# Reading an antibody interface on the protease Prp

The target is the ribosomal processing cysteine protease Prp: MIKIKYHYTDDFRRKGFTIKGHADFAPIGQDIVCSAVTSNAIGVINSLDRLAKVKFDSVIGQEGFIECLVHEESLNEKTDLLLEHFELTMKSIQKDYRNNIKILKK

The starting binder is an antibody Fv: VH: EVKLLESGGGLVQPGGSLKLSCAASGFDFDLYPMNWVRQAPGKGLEWIGEIDNDGEEINYTPSLKDKFIISRDNAKNTLYLQMIKVRSEDTALYYCVRLDDIDDQFDSWGQGTLVTVSA VL: QAVVTQESALTTSPGETVTLTCRSSTGAIKRGHAVNWVQEKPDHLFTGLIGGTDIRIPGVPARFSGSLIGDKAALTITGAQTEDEAIYFCALGGSGVWVFGGGTKLTVL

The two are predicted to dock like this:
């Protein structure tokens, strides 16, 4: 199961996400659920870098680990949009693959 | 059809313990976070806590965390609430509530089980 | 911990539009709070209406809608019906916990 955690500021503004685990839908290399989650996460990271041009920290690690944290001083309407877009997309995938994705709220 | 049925309520003396159960049916119980909510007589709703679908994360209202233990048995499709050293203010209807964590919805409520704390 | 405040009571008439509000002591309510609205009818019959701030729970009549208005969350009933006479609670999520408001008694005359 892929686990996705959102990160918030103290005043409850989105600042990032952490993804870990494996979807267990198909073998590694053939798993369309893992591929969809990873592709969208990398797309958001690239958009934060190239379109929003904000300061953030990211890690793309082993075993599907991805973390993205926007520096709080760089948060703006573009980061709000990109991070909420990611959440919306993950929820949409989860509707079709509820056994394979868990979204941690806190 | 989603059904949530609480049980185990009744009369208990102050300082006693009580374990409530919630039997779930009509859905894949192990995919859903579950919640306990209570309503004291003539009062509003108070959220007690939530346990995630696999039991790995449990969260409580901070003032209540030493009074209650939430657990679940996914093999039996059952949610539990252990009440510890009950007091008169714990007299309430106790509700089992399912969270649909995709859309963050409290979408199914049980009928409640009454706990009465009296000497 | 936040204190969540709602109107104690509101009165409306059949066919009217009424808006119930929900306010947090800690600041503006944001989409990340994932506001829920729950209806209580006699005797202690609870029915979820809205979650995720503005997403109707399946089977809930279309006259119920959720929104954010300024710093508050709102439940709007467009064309209130006599069966909508009930107590309405909001709940705010965040940081792993949920907090219920005190409830609004809606009277439909």
């Amino acid at each position: 199961m892929i686990k996705i955690k959102y990160h918030y500021t103290d005043d409850f503004r989105r600042k990032g996400f952490t993804i870990k685990g494996h979807a267990d839908f198909a073998p590694i290399g053939q798993d369309i659920v893992c591929s969809a989650v990873t592709s969208n996460a990398i797309g958001v990271i690239n958009s934060l870098d190239r379109l929003a041009k904000v300061k953030f920290d990211s890690v793309i690690g082993q075993e599907g680990f991805i973390e993205c944290l926007v520096h709080e001083e760089s948060l703006n309407e573009k980061t709000d949009l990109l991070l909420e877009h990611f959440e919306l997309t993950m929820k949409s995938i989860q509707k079709d693959y509820r056994n394979n994705i868990k979204i941690l709220k806190k | 059809e989603v059904k949530l049925l609480e049980s185990g309520g009744g009369l208990v003396q102050p300082g006693g313990s009580l374990k409530l159960s919630c039997a779930a049916s009509g859905f894949d119980f192990d995919l859903y976070p579950m919640n306990w909510v209570r309503q004291a007589p003539g009062k509003g709703l108070e959220w007690i806590g939530e346990i995630d679908n696999d039991g790995e994360e449990i969260n409580y209202t901070p003032s209540l965390k030493d009074k209650f233990i939430i657990s679940r048995d996914n093999a039996k499709n059952t949610l539990y609430l252990q009440m510890i050293k009950v007091r008169s203010e714990d007299t309430a209807l106790y509700y089992c509530v399912r969270l649909d964590d995709i859309d963050d919805q409290f979408d199914s409520w049980g009928q409640g089980t009454l706990v009465t704390v009296s000497a | 911990q936040a204190v969540v405040t709602q109107e104690s009571a509101l009165t409306t008439s059949p066919g009217e539009t009424v808006t119930l509000t929900c306010r947090s002591s800690t600041g503006a309510i944001k989409r990340g709070h994932a506001v829920n609205w729950v209806q209580e009818k006699p005797d202690h019959l609870f029915t979820g209406l809205i979650g995720g701030t503005d997403i109707r729970i399946p089977g809930v009549p279309a006259r119920f809608s959720g929104s954010l208005i300024g710093d508050k969350a709102a439940l709007t009933i467009t064309g209130a019906q006599t069966e909508d006479e009930a107590i309405y609670f909001c709940a705010l999520g965040g940081s792993g916990v949920w907090v219920f408001g005190g409830g609004t008694k809606l009277t439909v005359l």

Numbering runs sequentially along each chain, not by an antibody convention. Binder residues are marked heavy or light, and all others belong to the target. Every structure and binding effect here is inferred by computation, and none is measured.

The site is rich in positive charge. Heavy CDR-H3 meets a helix bearing Lys91, Gln94 and Lys95, along with nearby Arg98 and Lys105. Heavy CDR-H1 rests on Arg98 and Asn99, and heavy CDR-H2 faces Lys102 on a strand. Light CDR-L1 reaches Asp11, Phe12 and Glu84.

Each candidate is made from the incumbent, the best design so far, and compared with it.

## 1. Heavy Asp54Leu

Heavy Asp54, in CDR-H2, forms a salt bridge with Lys102. Against the target, the leucine variant is predicted to perform worse than the incumbent, which stays. Leucine only grazes Lys102. It is similar in shape to aspartate but uncharged, so the lost ion pair is the likely cost.

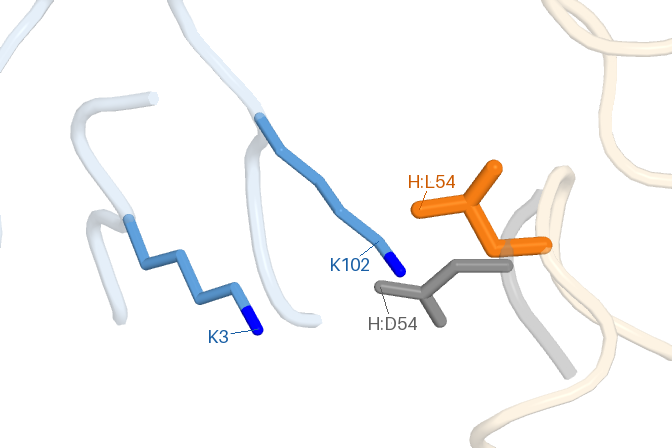
Heavy Asp54Leu beside Lys3 and Lys102, with the old side chain gray, the new one orange and target residues blue. Only one of the repeated predictions is pictured each time, with dashes for its possible hydrogen bonds; a bond that most other predictions lack is treated as absent in the text.

## 2. Heavy Asp100Asn

Heavy Asp100, in CDR-H3, pairs with Arg98. Swapping it for asparagine has a neutral influence on predicted binding, and the swap is not kept. The amide hardly reaches Arg98, but the backbone of heavy Leu31 gains a hydrogen bond to that arginine, which may compensate.

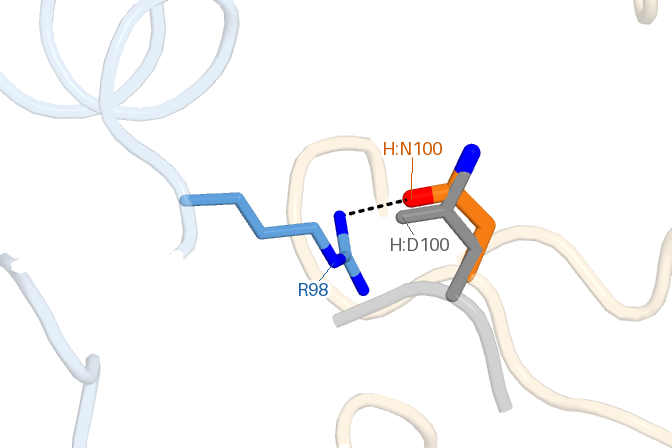
Heavy Asp100Asn beside Arg98.

## 3. Light Val97Thr

Light Val97, in CDR-L3, has no lasting contact with the target. With threonine here, computed affinity holds, and the incumbent stays. Threonine makes no steady contact either. Elsewhere, heavy Asp104 loses its salt bridge with Lys91 and light Arg31 nears the like-charged Arg14, apparently at little net cost.

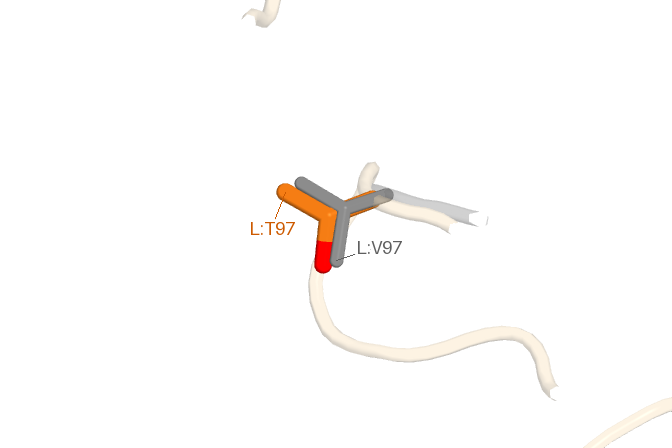
Light Val97Thr, with no target residue near enough to draw.

## 4. Heavy Leu99Gln and heavy Asp103Met

Both swaps lie in CDR-H3, where heavy Leu99 brushes Lys105 and heavy Asp103 forms a salt bridge with Lys95. Given this pair, the candidate is expected to fall far short of the incumbent. No reliable binding arrangement emerges. The lost charge or a disturbed loop could be responsible, but the swaps cannot be separated.

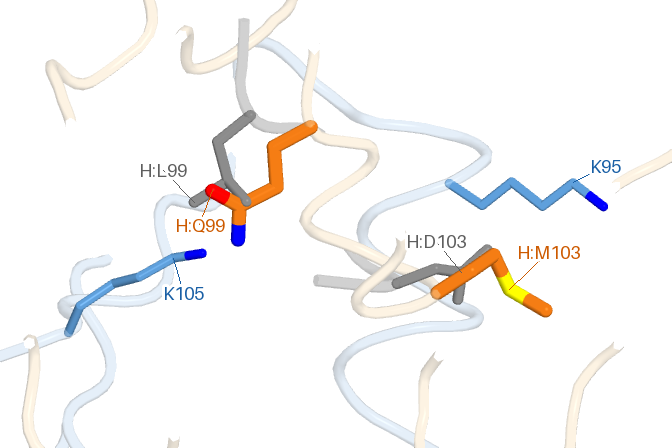
Heavy Asp103Met and heavy Leu99Gln with Lys95 and Lys105.

## 5. Heavy Asp52Thr and heavy Ile102Thr

Heavy Asp52, in CDR-H2, pairs with Lys102. Heavy Ile102, in CDR-H3, lies against Lys91, Gln94, Lys95 and Arg98, and its backbone hydrogen-bonds to Lys91. Bearing both threonines, the binder is predicted to bind much less strongly and is set aside. Its placement is too uncertain to read contacts from. Giving up a charge and a hydrophobic contact together may be too much.

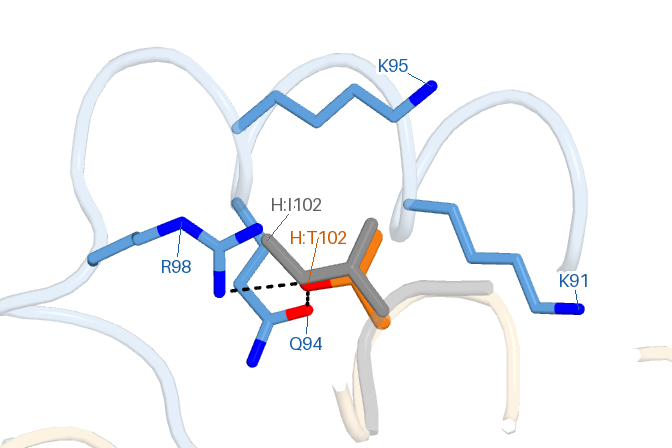
Heavy Ile102Thr among Lys91, Gln94, Lys95 and Arg98.

## 6. Heavy Asp54Thr

Here threonine replaces heavy Asp54, a salt-bridge partner of Lys102. The variant is predicted to perform worse than the incumbent and is dropped. Threonine has no steady contact and the binder shifts, breaking the bridge from heavy Asp52 to Lys102 and the bonds from heavy Ile102 and heavy Asp104 to Lys91. Neither a hydrophobic nor a polar neutral residue has matched aspartate, which suggests that the charge matters.

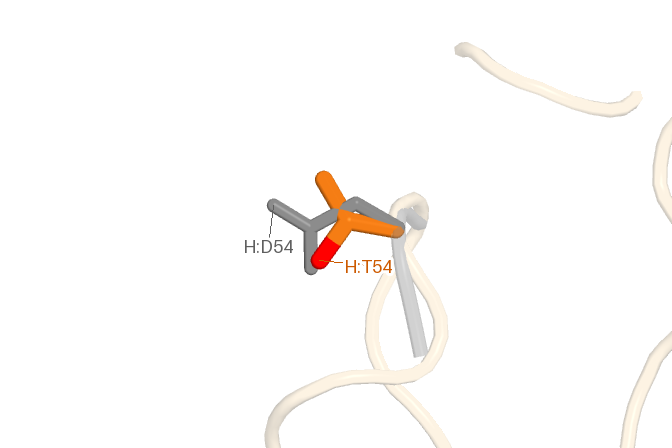
Heavy Asp54Thr, with the old binder laid onto the new pose and no target residue near enough to draw.

## 7. Heavy Ile102Gln and light Ser95Ile

Heavy Ile102 spans the surface from Lys91 to Arg98, while light Ser95, in CDR-L3, skims Phe12 and Lys106. Together the swaps disfavor binding in the prediction, so neither is kept. Light Ile95 settles against Phe12. Heavy Gln102 hydrogen-bonds to Gln94 but packs only against Lys95, and the salt bridges from heavy Asp103 to Lys95 and light Lys30 to Asp11 disappear. These losses plausibly outweigh the gains.

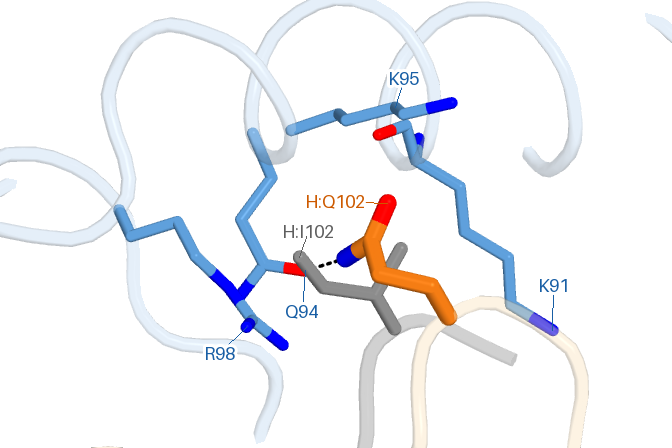
Heavy Ile102Gln among Lys91, Gln94, Lys95 and Arg98.

## 8. Heavy Ile102Thr and light Gly96Gln

Heavy Ile102 again gives up its place against the helix, now along with light Gly96, a CDR-L3 residue that brushes Lys106. As a result, predicted affinity decreases, and the incumbent stays.

Heavy Thr102 keeps the backbone bond to Lys91, packs against Lys91 and Lys95, and hydrogen-bonds to Gln94 and Arg98. Light Gln96 remains marginal. The backbone of light Gly32 bonds to Lys106, but light Lys30 loses its bridge to Asp11. Hydrogen bonds may be a poor trade for hydrophobic packing, since polar groups must first shed water. The milder setback than in candidate 5 also casts suspicion on heavy Asp52Thr.

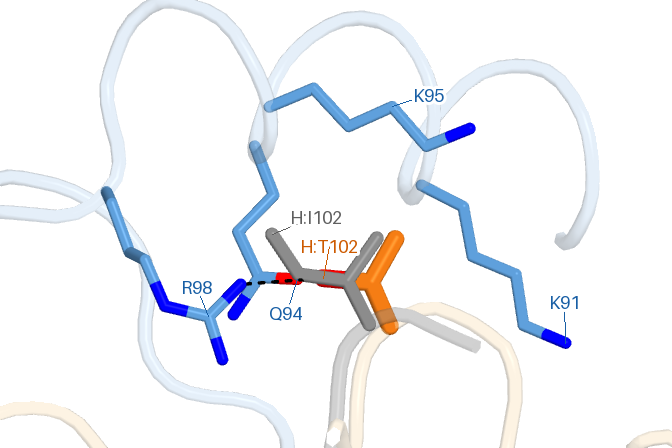
Heavy Ile102Thr among Lys91, Gln94, Lys95 and Arg98.

## 9. Heavy Glu50Lys and light Gly96Phe

Heavy Glu50, in CDR-H2, makes no steady contact, and light Gly96 just reaches Lys106. Given these swaps, the candidate is expected to fall short of the incumbent and is discarded. The complex cannot be placed with confidence. Added positive charge facing a basic site, or a bulky ring replacing glycine, could each be the cause.

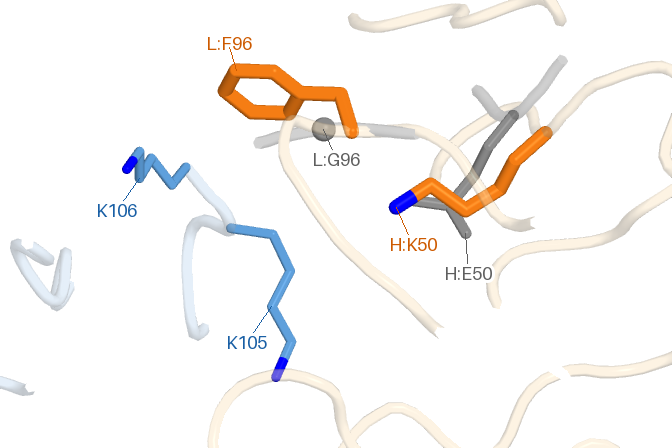
Light Gly96Phe and heavy Glu50Lys with Lys105 and Lys106.

## 10. Heavy Asn53Ser and light His33Gln

Heavy Asn53, in CDR-H2, packs against Lys102 and hydrogen-bonds to it. Light His33, in CDR-L1, leans on Phe12. Bearing both swaps, the binder is predicted to bind more strongly and becomes the incumbent.

Heavy Ser53 scarcely meets Lys102, and heavy Asp103 loses its bridge to Lys95. Light Gln33 still leans on Phe12, now joined by light Lys30. A closer fit around that ring may explain the gain, though neither swap is tested alone.

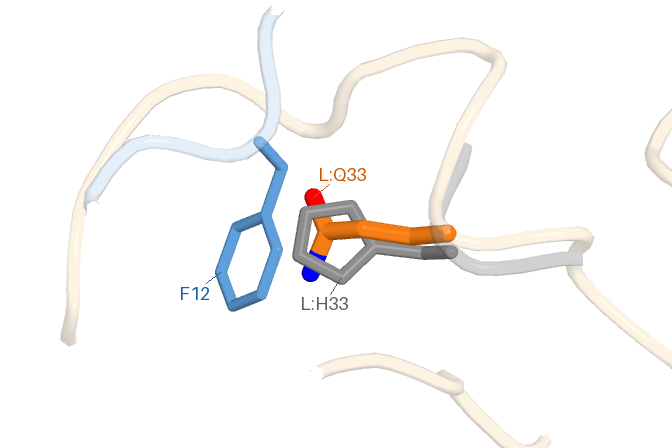
Light His33Gln beside Phe12.

## 11. Light Gly32Leu and light Gln33His

Light Gly32 skims Tyr8 and Arg14, and light Gln33 rests on Phe12. With leucine added and histidine restored, the variant is predicted to perform worse than the incumbent, which stays.

Light Leu32 takes over Phe12, leaving light His33 without steady contact. Heavy Asp103 regains Lys95, but heavy Glu56 loses its bridge to Lys3, and heavy Ile102 and heavy Asp104 lose their bonds to Lys91. Bulk in this loop may unsettle the heavy chain's fit.

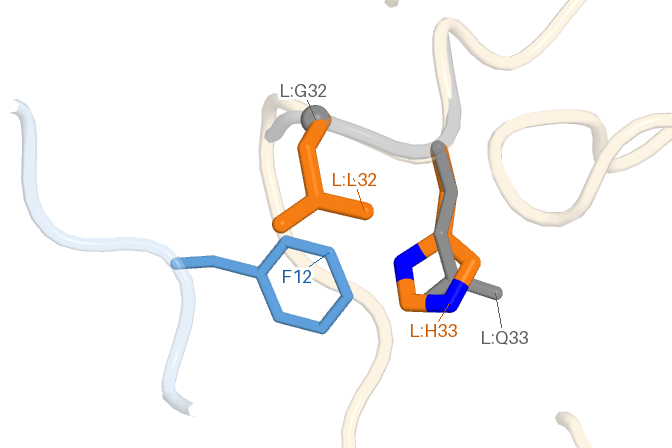
Light Gly32Leu and light Gln33His beside Phe12, with the old binder laid onto the new pose.

## 12. Light Gly32Tyr and light Gln33His

The same glycine near Tyr8 and Arg14 becomes tyrosine, and the glutamine on Phe12 again becomes histidine. The combination disfavors modelled binding and is dropped. Light Tyr32 claims Phe12 as light His33 lets go, the binder shifts, and the same heavy-chain contacts come and go as in candidate 11. Crowding is plausible, but both candidates share the histidine, so size alone cannot be blamed.

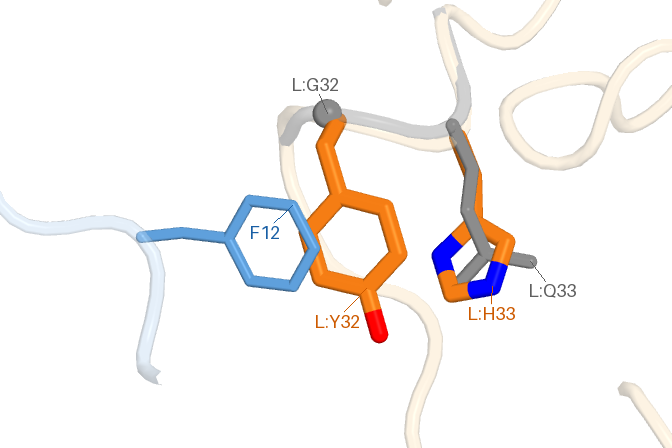
Light Gly32Tyr and light Gln33His beside Phe12, with the old binder laid onto the new pose.

## 13. Heavy Asp101Gln

Heavy Asp101, in CDR-H3, forms a salt bridge with Arg98. As a result of the swap to glutamine, predicted affinity increases, and this candidate is the new incumbent.

Heavy Gln101 hydrogen-bonds to Gln94 and to the backbone of Ile103, and packs against Ile103. Heavy Glu57 gains a bond to the Lys105 backbone, while heavy Tyr32 leaves Arg98. The longer amide seems to tie helix and strand together, and the old bridge may be dispensable because heavy Asp100 also serves Arg98.

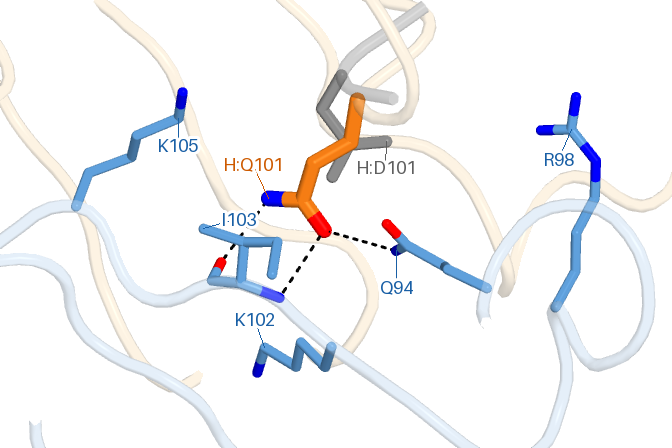
Heavy Asp101Gln among Gln94, Arg98, Lys102, Ile103 and Lys105.

## 14. Heavy Ile58Lys and light Lys30Thr

Heavy Ile58, in CDR-H2, has no steady contact. Light Lys30 forms a salt bridge with Asp11, bonds to its backbone and packs against Phe12. Given both swaps, the candidate is expected to fall short of the incumbent and is not kept.

Light Thr30 packs against Phe12 and bonds to its backbone, but abandons Asp11. Heavy Lys58 finds no partner, and heavy Glu57 loses its hold on Lys105. Either the missing bridge or the new positive charge could be costly.

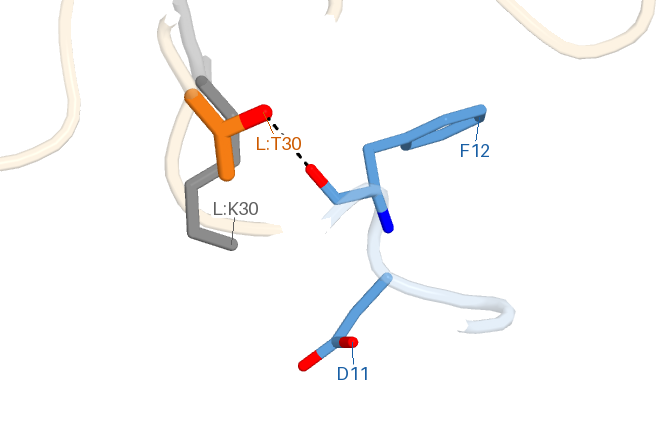
Light Lys30Thr with Asp11 and Phe12.

## 15. Heavy Leu31Val and heavy Ile102Val

Heavy Leu31, in CDR-H1, rests on Arg98 and Asn99, and heavy Ile102 now lies against Gln94, Lys95 and Arg98. Bearing two valines, the binder is predicted to bind more strongly and takes over as incumbent.

Heavy Val31 keeps both partners, while heavy Val102 trades Arg98 for Lys91. Heavy Glu56 gains packing against Lys3, and heavy Glu57 loses it against Lys105. Smaller hydrophobic groups may sit better on the carbon stems of these long side chains, though the credit cannot be divided.

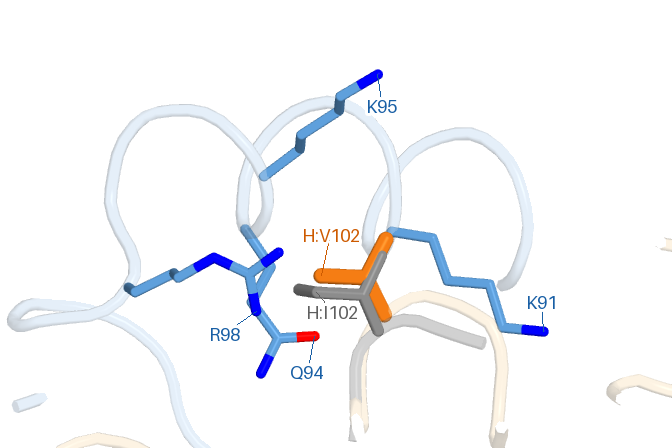
Heavy Ile102Val among Lys91, Gln94, Lys95 and Arg98.

## 16. Light Lys30Asn and light Gln33Ile

Light Lys30 holds Asp11, and both it and light Gln33 contact Phe12. The variant with both swaps is predicted to perform worse than the incumbent, which stays.

Light Ile33 still meets Phe12, but light Asn30 retains only the bond to the Asp11 backbone. The backbone of light Arg31 gains a bond to Arg14, while heavy Glu56 loses packing against Lys3 and heavy Glu57 loses contacts with Leu104 and Lys106. As in candidate 14, the lost Asp11 bridge is a likely contributor.

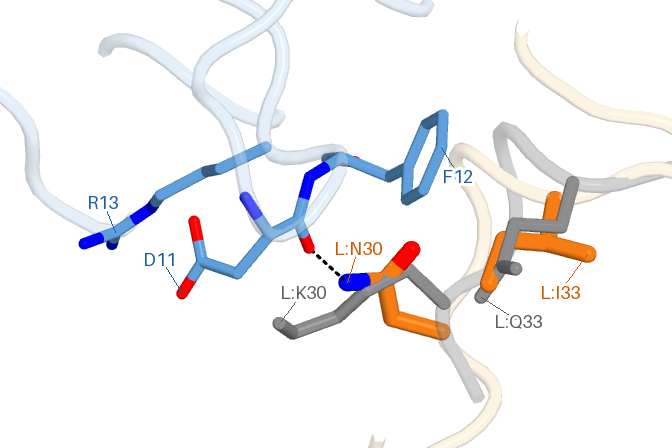
Light Lys30Asn and light Gln33Ile with Asp11, Phe12 and Arg13.

## 17. Heavy Ser53Gln

Heavy Ser53 only grazes Lys102. Glutamine at this position favors predicted binding, and the candidate becomes the incumbent. The new side chain packs against Lys102, probably because it is long enough to cover a surface that serine leaves exposed.

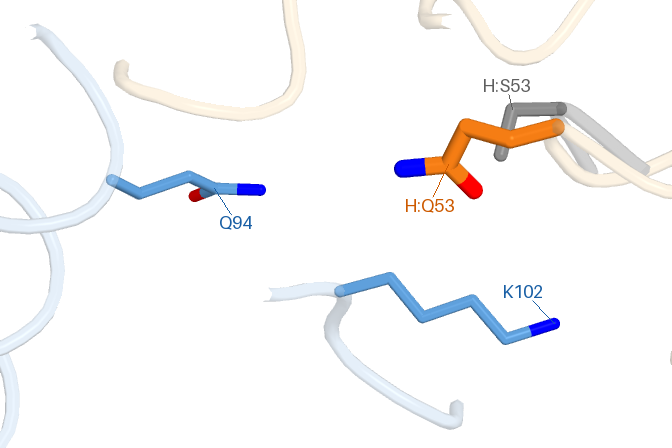
Heavy Ser53Gln with Gln94 and Lys102.

## 18. Heavy Asp28Ser and heavy Val102Leu

Heavy Asp28, in CDR-H1, brushes Asn99, and heavy Val102 lies against Lys91, Gln94 and Lys95. With these swaps, computed affinity decreases, so neither is kept.

Heavy Ser28 has no steady contact, and heavy Leu102 trades Lys91 for Arg98. A hydrogen bond to Lys106 passes from the backbone of heavy Ile58 to heavy Asn59. Leucine may fit the helix less well, or the lost negative charge may matter.

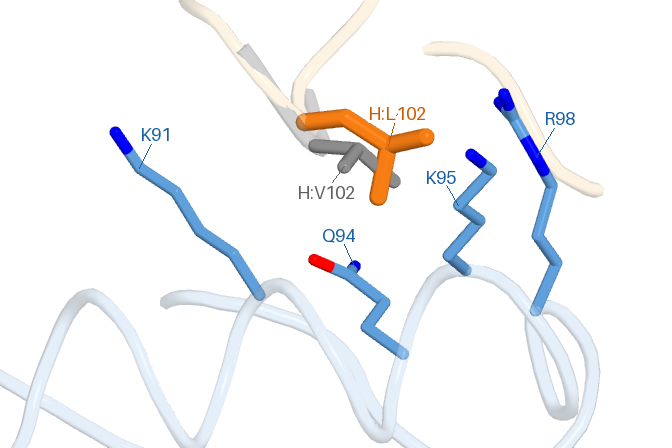
Heavy Val102Leu among Lys91, Gln94, Lys95 and Arg98.

## The final design and what Prp wants

Candidate 17 is the best overall: VH: EVKLLESGGGLVQPGGSLKLSCAASGFDFDVYPMNWVRQAPGKGLEWIGEIDQDGEEINYTPSLKDKFIISRDNAKNTLYLQMIKVRSEDTALYYCVRLDQVDDQFDSWGQGTLVTVSA VL: QAVVTQESALTTSPGETVTLTCRSSTGAIKRGQAVNWVQEKPDHLFTGLIGGTDIRIPGVPARFSGSLIGDKAALTITGAQTEDEAIYFCALGGSGVWVFGGGTKLTVL

It carries heavy Leu31Val, heavy Asn53Gln, heavy Asp101Gln, heavy Ile102Val and light His33Gln. It is predicted to bind far better than the starting design, with a confidently modelled interface.

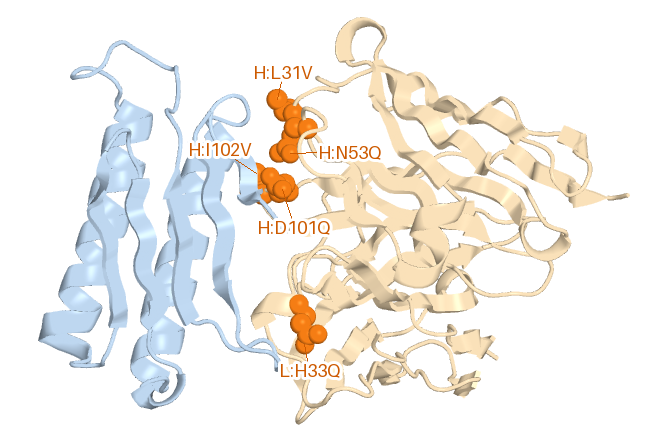
The final complex, with the target pale blue, the binder pale orange and side chains that differ from the start as orange spheres.

The predictions favor acids around Lys102, most clearly heavy Asp54, accompanied by heavy Asp52 and heavy Glu56, which also pairs with Lys3. Heavy Glu57, heavy Ile58 and heavy Asn59 line the target's tail from Leu104 to Lys106, and heavy Asp104 pairs with Lys105. Charge is not needed everywhere, however. Single swaps favor glutamine at heavy 101, reaching Gln94 and Ile103, and glutamine over serine at heavy 53, against Lys102.

Paired swaps give less certain guidance. They favor compact hydrophobic residues at heavy 31, against Arg98 and Asn99, and at heavy 102, against the helix. They also favor lysine at light 30 for Asp11 and glutamine at light 33 for Phe12, while light Arg31 pairs with Glu84.

The predictions argue against neutralizing heavy Asp54. More tentatively, they disfavor polar residues or leucine at heavy 102, new lysines in heavy CDR-H2, and large side chains in place of light Gly32 or light Gly96.